# Minibinder variants against pyridoxine/pyridoxamine 5'-phosphate oxidase

This site on pyridoxine/pyridoxamine 5'-phosphate oxidase mixes hydrophobic patches with charged and polar side chains, spread over an exposed strand edge and the helices beside it. A binder has to cover the nonpolar surface without leaving buried polar groups short of partners.

Target sequence: MTQTLADMRRDYTRDGLTEAQSPQEPFALFHTWFEEAVKTEQPPVEANAMTLATVDEEGRPHCRVLLLKGLDAQGFTFFTNYESAKGRQLAAHPFAAMTFFWPALERQVRIEGRVEKVSAQESDAYYQVRPLGSRLGAWASPQSRVIADRDELEGLIRQTEQRFADTQPHCPEHWGGYRLLPERIEFWQGRSSRLHDRLNYRLINAKWARERLAP

Starting minibinder, 91 residues: SRLINYIKSFFEKQEKGDSLILFLGNGYIMVVSLFERDGELIYKVLFAKNEDRPNAKTYEAKTLDEILKIAEKLLKESGYDEEKDKVLDED

Here is the predicted structure of the unmutated complex.
Amino acid sequence: MTQTLADMRRDYTRDGLTEAQSPQEPFALFHTWFEEAVKTEQPPVEANAMTLATVDEEGRPHCRVLLLKGLDAQGFTFFTNYESAKGRQLAAHPFAAMTFFWPALERQVRIEGRVEKVSAQESDAYYQVRPLGSRLGAWASPQSRVIADRDELEGLIRQTEQRFADTQPHCPEHWGGYRLLPERIEFWQGRSSRLHDRLNYRLINAKWARERLAP
Amino acid sequence: SRLINYIKSFFEKQEKGDSLILFLGNGYIMVVSLFERDGELIYKVLFAKNEDRPNAKTYEAKTLDEILKIAEKLLKESGYDEEKDKVLDED
């Protein structure tokens, strides 16, 4: 007998999200929810897609969708061009928010915290597993800068291919990872009653406090 | 392989709650995780064809070496080619 994804989704939605069933630390719950999202969500939804919110020098919010690449004891990792608009914003104001939305499961996860660059070693380690085309693209694309047209981009790519014709590209100094160090993680579970469960974790004195928020 | 070595280096400082998420260029997703169950650290790999995610395969092991061997076998069975299959990482 095989339990279908529909059966799993239906059971969880009916039962909701309770404190008795929730771990003391939020990363175990995120891991569980993420794996369910991978199994349940269908294209165009990607389980690791999240909206990253940043703030510019004038205090104005900016958002874009990024892909989560890793999670460790310190936080949530993504990779980008440090000289892009988001890179400049994070350099000036190193705080961000992430939102994951998993509509088939009727779930959201909201994460807020300080952002820092990962080490150059960590950035290079991820860079090296990327295919050649992506590695060259990190050199070729002046992300967020205005260019004339697609032909200009293709020209930059060809120049980069010529530059590395006889060598493997190394990780550019302007390309690497950021880690969001979470200070708050909220798990949101939809329910048929429209009184949704909101389980919030806040980091207080290096320990996670778990609390329920009103819908 | 470069990918197996990357997975190994990511988990060398073994912390519960660590997850590495890999969208592969051949249309597969691999999630490698480390979590705690009953006081023991457990490695897990979830492997799915992107178009057939409900049939994702999940494997567990108690050591990094064991989970790396499982990941390597899954990559080979999927036809993953390090030089032509890129890890999807737009932006």

In the starting design, the binder's first strand paired with target Lys69 and Leu71, and its sheet lay against the target helix spanning His31 to Lys39. Its first helix and C-terminal tail reached the region around target Tyr126. All structures and binding outcomes here were computed, and none was tested by experiment.

## R53Y

Binder Arg53, in a loop, rested against target Val38 and Lys39. With tyrosine there, predicted binding was far weaker than for the starting design. The model could not place the variant reliably, so any need for arginine's flexibility or charge remained an inference.

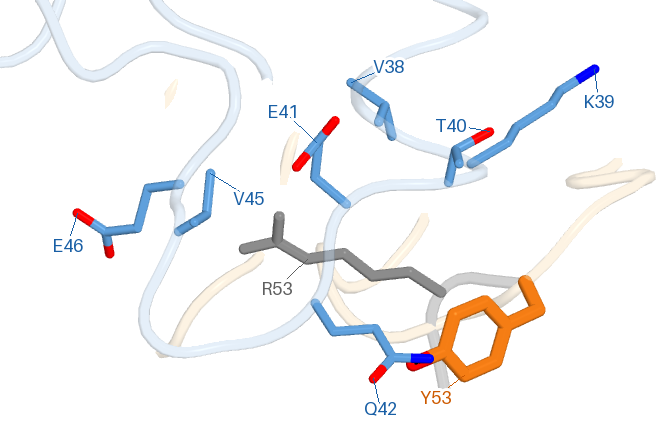
R53Y near target Val38, Lys39 and Glu46, with the old side chain in gray, the new one in orange and target residues in blue. Each close-up shows one of several predicted models, with close polar atoms joined by dashes; a bond that most other predictions lack is treated as absent in the text.

## P54Q

The neighbouring binder residue, Pro54, only grazed target Lys39. Glutamine left predicted binding about the same and was not kept. It formed a hydrogen bond to target Gln42, which may have done little more than replace bonds to water.

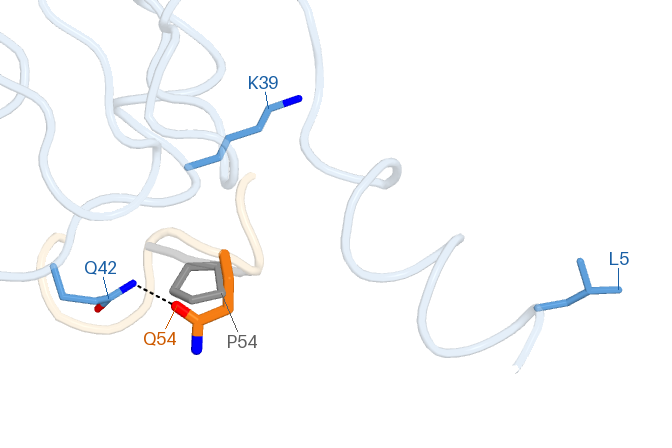
P54Q with target Leu5, Lys39 and Gln42.

## Y80E

Binder loop residue Tyr80 had no consistent contact with the target. The modelled interface was essentially unchanged by glutamate, which also stayed clear of the target. Tyrosine was retained.

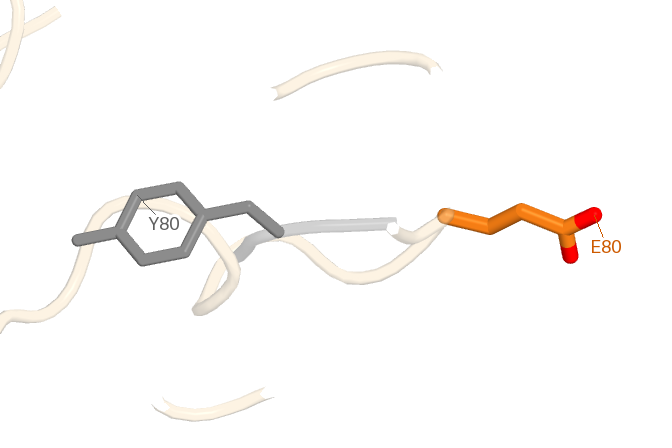
Y80E, with the old binder overlaid on the new pose and no target residue close enough to draw.

## L88D

In the binder's tail, Leu88 made a backbone hydrogen bond to target Lys69. By the model, the aspartate variant was about as likely to bind, and it was set aside. Asp88 gained a salt bridge to target Arg130 and a backbone hydrogen bond to target Ser134, but binder Asp89 lost its own bridge to that arginine. One acid appeared to have replaced the other.

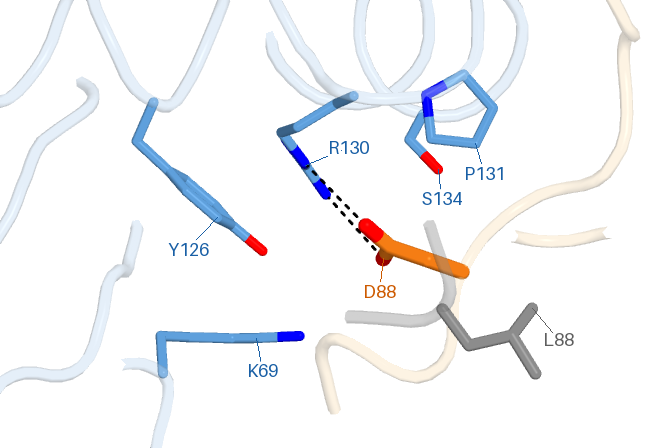
L88D with target Lys69, Arg130 and Ser134.

## L46Q

Leu46, on the binder's third strand, lay against target Glu35, Val38 and Lys39. Mutation to glutamine was expected to reduce affinity. No dependable pose emerged, but an amide plausibly suited the nonpolar parts of those side chains less well than leucine did.

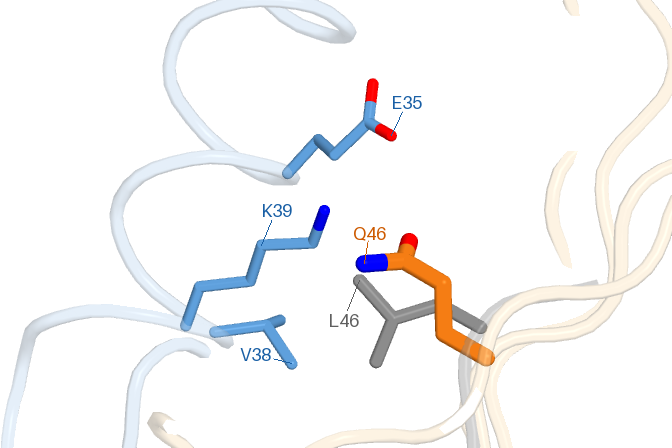
L46Q with target Glu35, Val38 and Lys39.

## L88V

Valine replaced binder Leu88, whose backbone bonded to target Lys69. Predicted binding hardly moved, and leucine stayed. Val88 made no lasting target contact, suggesting that little depended on this side chain.

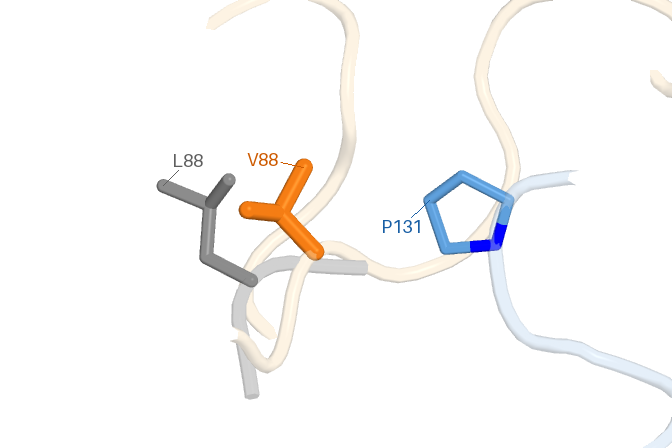
L88V beside target Pro131.

## D91L

The binder's C-terminal Asp91 touched target Leu66. With leucine, the modelled interface improved, making this the best design so far. Leu91 settled against target Ala49, Val65 and Leu67, a hydrophobic patch that probably welcomed a nonpolar side chain more than a carboxylate.

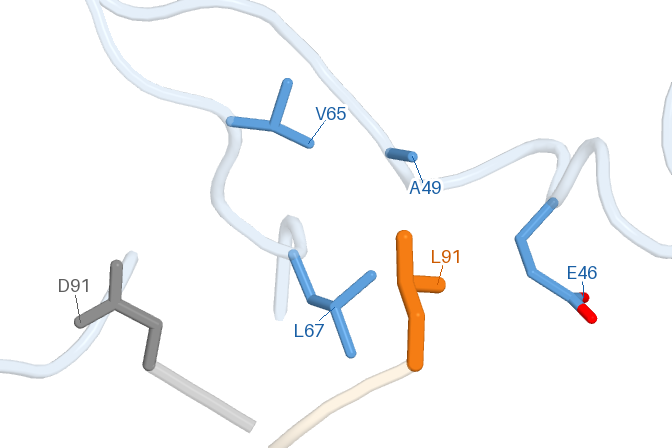
D91L near target Ala49, Val65 and Leu67, with the old binder overlaid on the new pose.

## K13Q

In the design carrying D91L, Lys13 on the binder's first helix formed a salt bridge with target Asp72. The glutamine variant was less likely to bind, by the model. Gln13 had no stable target contact, and binder Lys44 lost its packing against target Glu35. The missing charge pair was the likeliest cause.

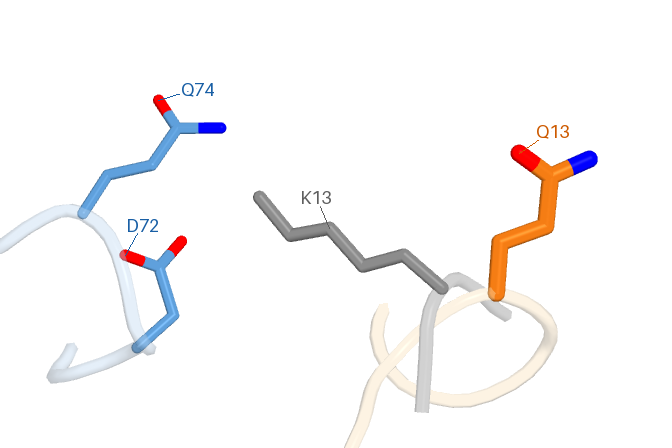
K13Q with target Asp72 and Gln74.

## K13E

This mutation reversed the charge of binder Lys13, the partner of target Asp72. Predicted binding was weaker, so lysine remained. Like glutamine, glutamate failed to engage the target, which pointed to loss of the positive charge as the shared problem.

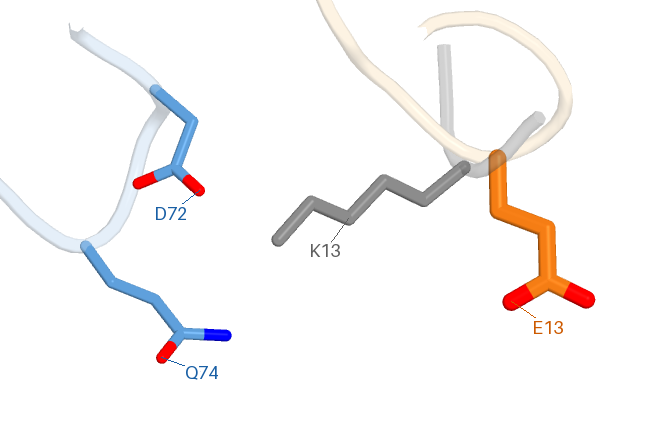
K13E with target Asp72 and Gln74.

## L46V

Binder Leu46, which leaned on target Glu35 in the best design so far, was shortened to valine. The modelled interface deteriorated sharply. Val46 still touched Glu35, so the contacts did not explain the drop. Together with L46Q, this suggested that leucine's reach and shape mattered as well as its hydrophobicity.

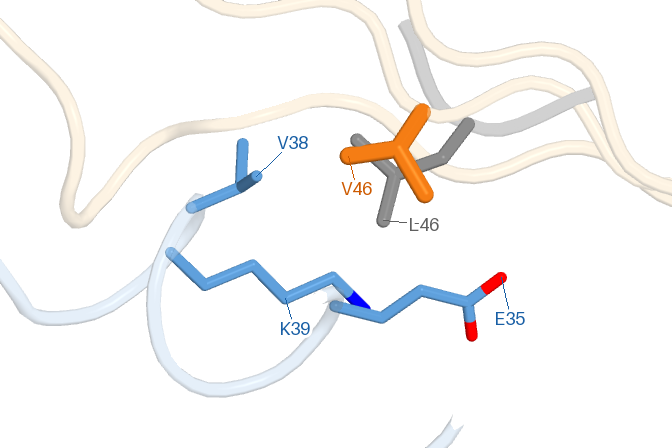
L46V with target Glu35, Val38 and Lys39.

## D18G

On the binder's first strand, Asp18 sat against target Asp72 and hydrogen-bonded to the backbone of target Ala73. Glycine was expected to enhance affinity and was carried forward. Gly18 only brushed target Leu71 and Asp72, and binder Ser19 lost its hydrogen bond to target His31. Relief of repulsion between the aspartates may have outweighed these losses.

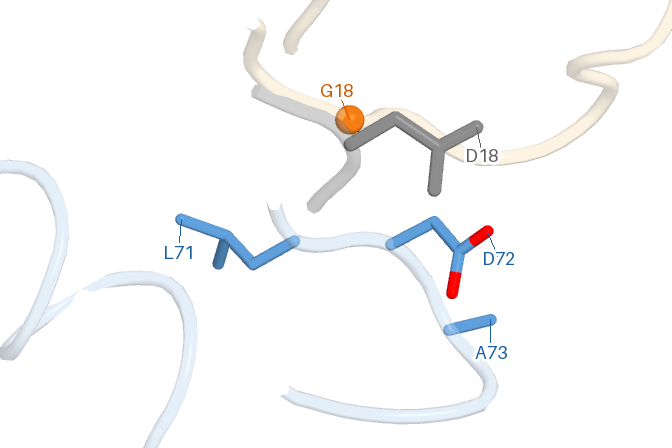
D18G with target Leu71, Asp72 and Ala73.

## S19M

Binder Ser19 now touched target Leu71 and paired with it backbone to backbone. Predicted binding was stronger with methionine, which was kept. Met19 preserved the pairing and lay against target His31 and Phe34, probably burying more of those rings. Elsewhere, binder Ser33 gained a hydrogen bond to target His31 and binder Phe10 met target Asp72, while binder Phe23 lost contact with target Leu67.

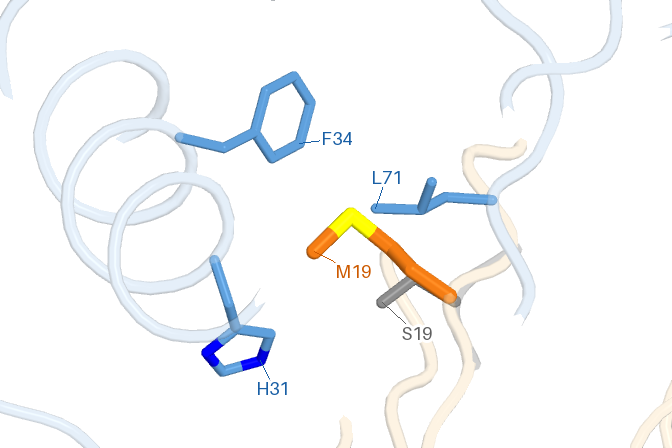
S19M with target His31, Phe34 and Leu71.

## K86G

Lys86, in the binder's tail, made only glancing contact with target Pro131 and Ser134. The model rated the glycine variant more likely to bind, and it became the best design so far. Gly86 itself hardly met the target. Binder Val87, however, left target Pro131 and Ser134 for Tyr126 and Val129, pairing with the latter's backbone. Glycine's conformational freedom probably allowed the shift.

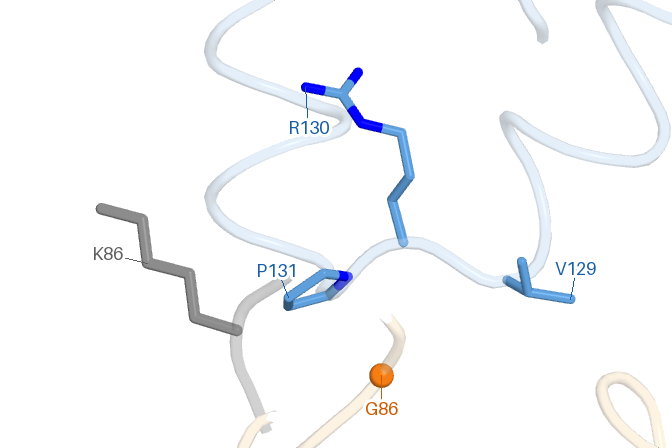
K86G near target Val129, Arg130 and Pro131, with the old binder overlaid on the new pose.

## F23N

Phe23, on the binder's first strand, pressed against target Glu46 and Asn48. Asparagine improved the modelled interface and was adopted. It hydrogen-bonded to target Asn48 and Lys69, suggesting that this polar spot suited an amide better than an aromatic ring. Binder Ile21 also gained a backbone hydrogen bond to target Lys69. Binder Arg53 gave up bonds to the backbone of target Glu41 and Val45 and came to rest against target Lys39.

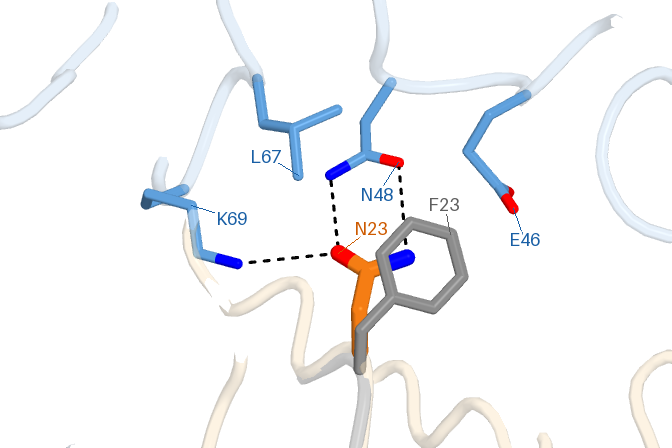
F23N with target Glu46, Asn48, Leu67 and Lys69.

## M19V

Binder Met19, which covered target His31 and Phe34, was changed to valine. Expected affinity was similar, and methionine stayed. Val19 kept the strand pairing and touched target His31 and Leu71, so reaching Phe34 from here seemed dispensable.

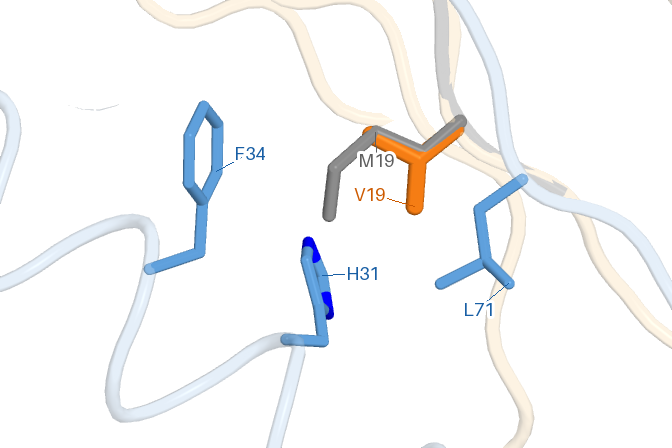
M19V with target His31, Phe34 and Leu71.

## E90D

Binder tail residue Glu90 skimmed target Leu67. Shortening it to aspartate made no clear difference to predicted binding, and the mutation was dropped. The charge and marginal contact persisted, which probably explained the tie, although binder Ile21 lost a backbone hydrogen bond to target Lys69.

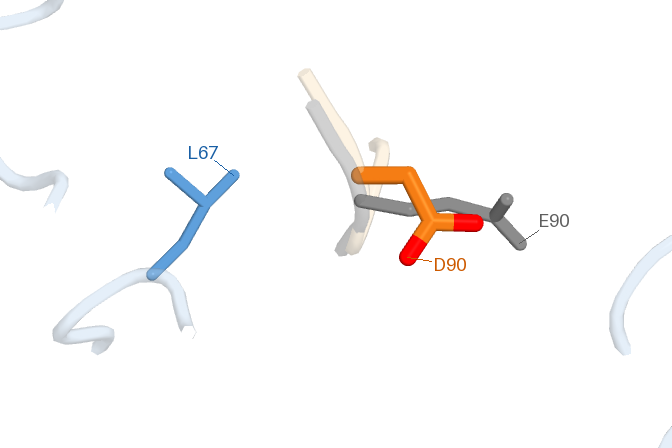
E90D beside target Leu67.

## M19I

Isoleucine took the place of binder Met19, next to target His31 and Phe34. The modelled interface held level, and methionine was again retained. Like valine, Ile19 contacted target His31 and Leu71 and kept the strand pairing, implying that several hydrophobic shapes could serve.

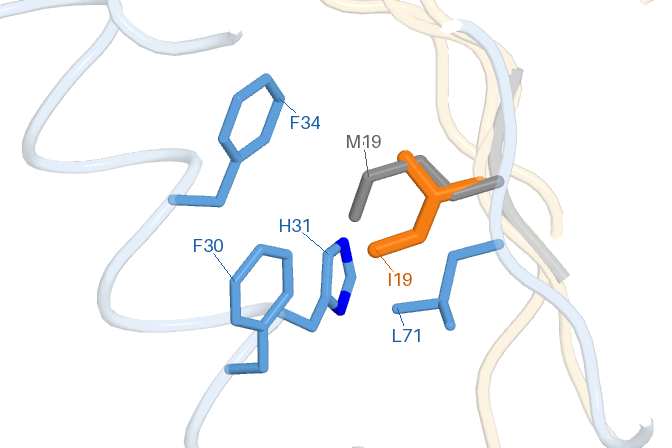
M19I with target Phe30, His31, Phe34 and Leu71.

## D18G+S19M+F23N+K86G+D91L

The best design overall carried D18G+S19M+F23N+K86G+D91L. Its predicted binding was far stronger than that of the starting design, and its interface was modelled with confidence.

Final sequence: SRLINYIKSFFEKQEKGGMLILNLGNGYIMVVSLFERDGELIYKVLFAKNEDRPNAKTYEAKTLDEILKIAEKLLKESGYDEEKDGVLDEL

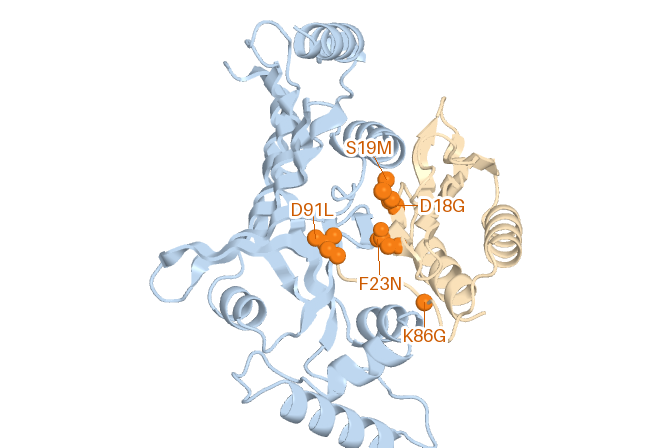
The final complex, with the target in pale blue, the binder in pale orange and side chains that differ from the start as orange spheres.

## What the predictions favored

The modelled interface centred on binder positions 19 and 21 pairing with target Leu71 and Lys69, while binder Ile21, Ile29 and Val31 covered target Phe34 and Val38. The predictions favored a hydrophobic side chain at binder position 19, a small amide at 23 facing target Asn48 and Lys69, and leucine at 91 on the patch around target Ala49 and Leu67. They also preferred glycine at binder positions 18, beside target Asp72, and 86, where the tail approached target Val129.

Binder Leu46 and Arg53 were best preserved against the target helix, as was the positive charge of binder Lys13. Binder positions 54, 80, 88 and 90 tolerated the mutations tried. The predictions argued against acids near target Asp72 or on the hydrophobic patch, phenylalanine against target Glu46 and Asn48, tyrosine at binder position 53, and a shorter or polar replacement for binder Leu46.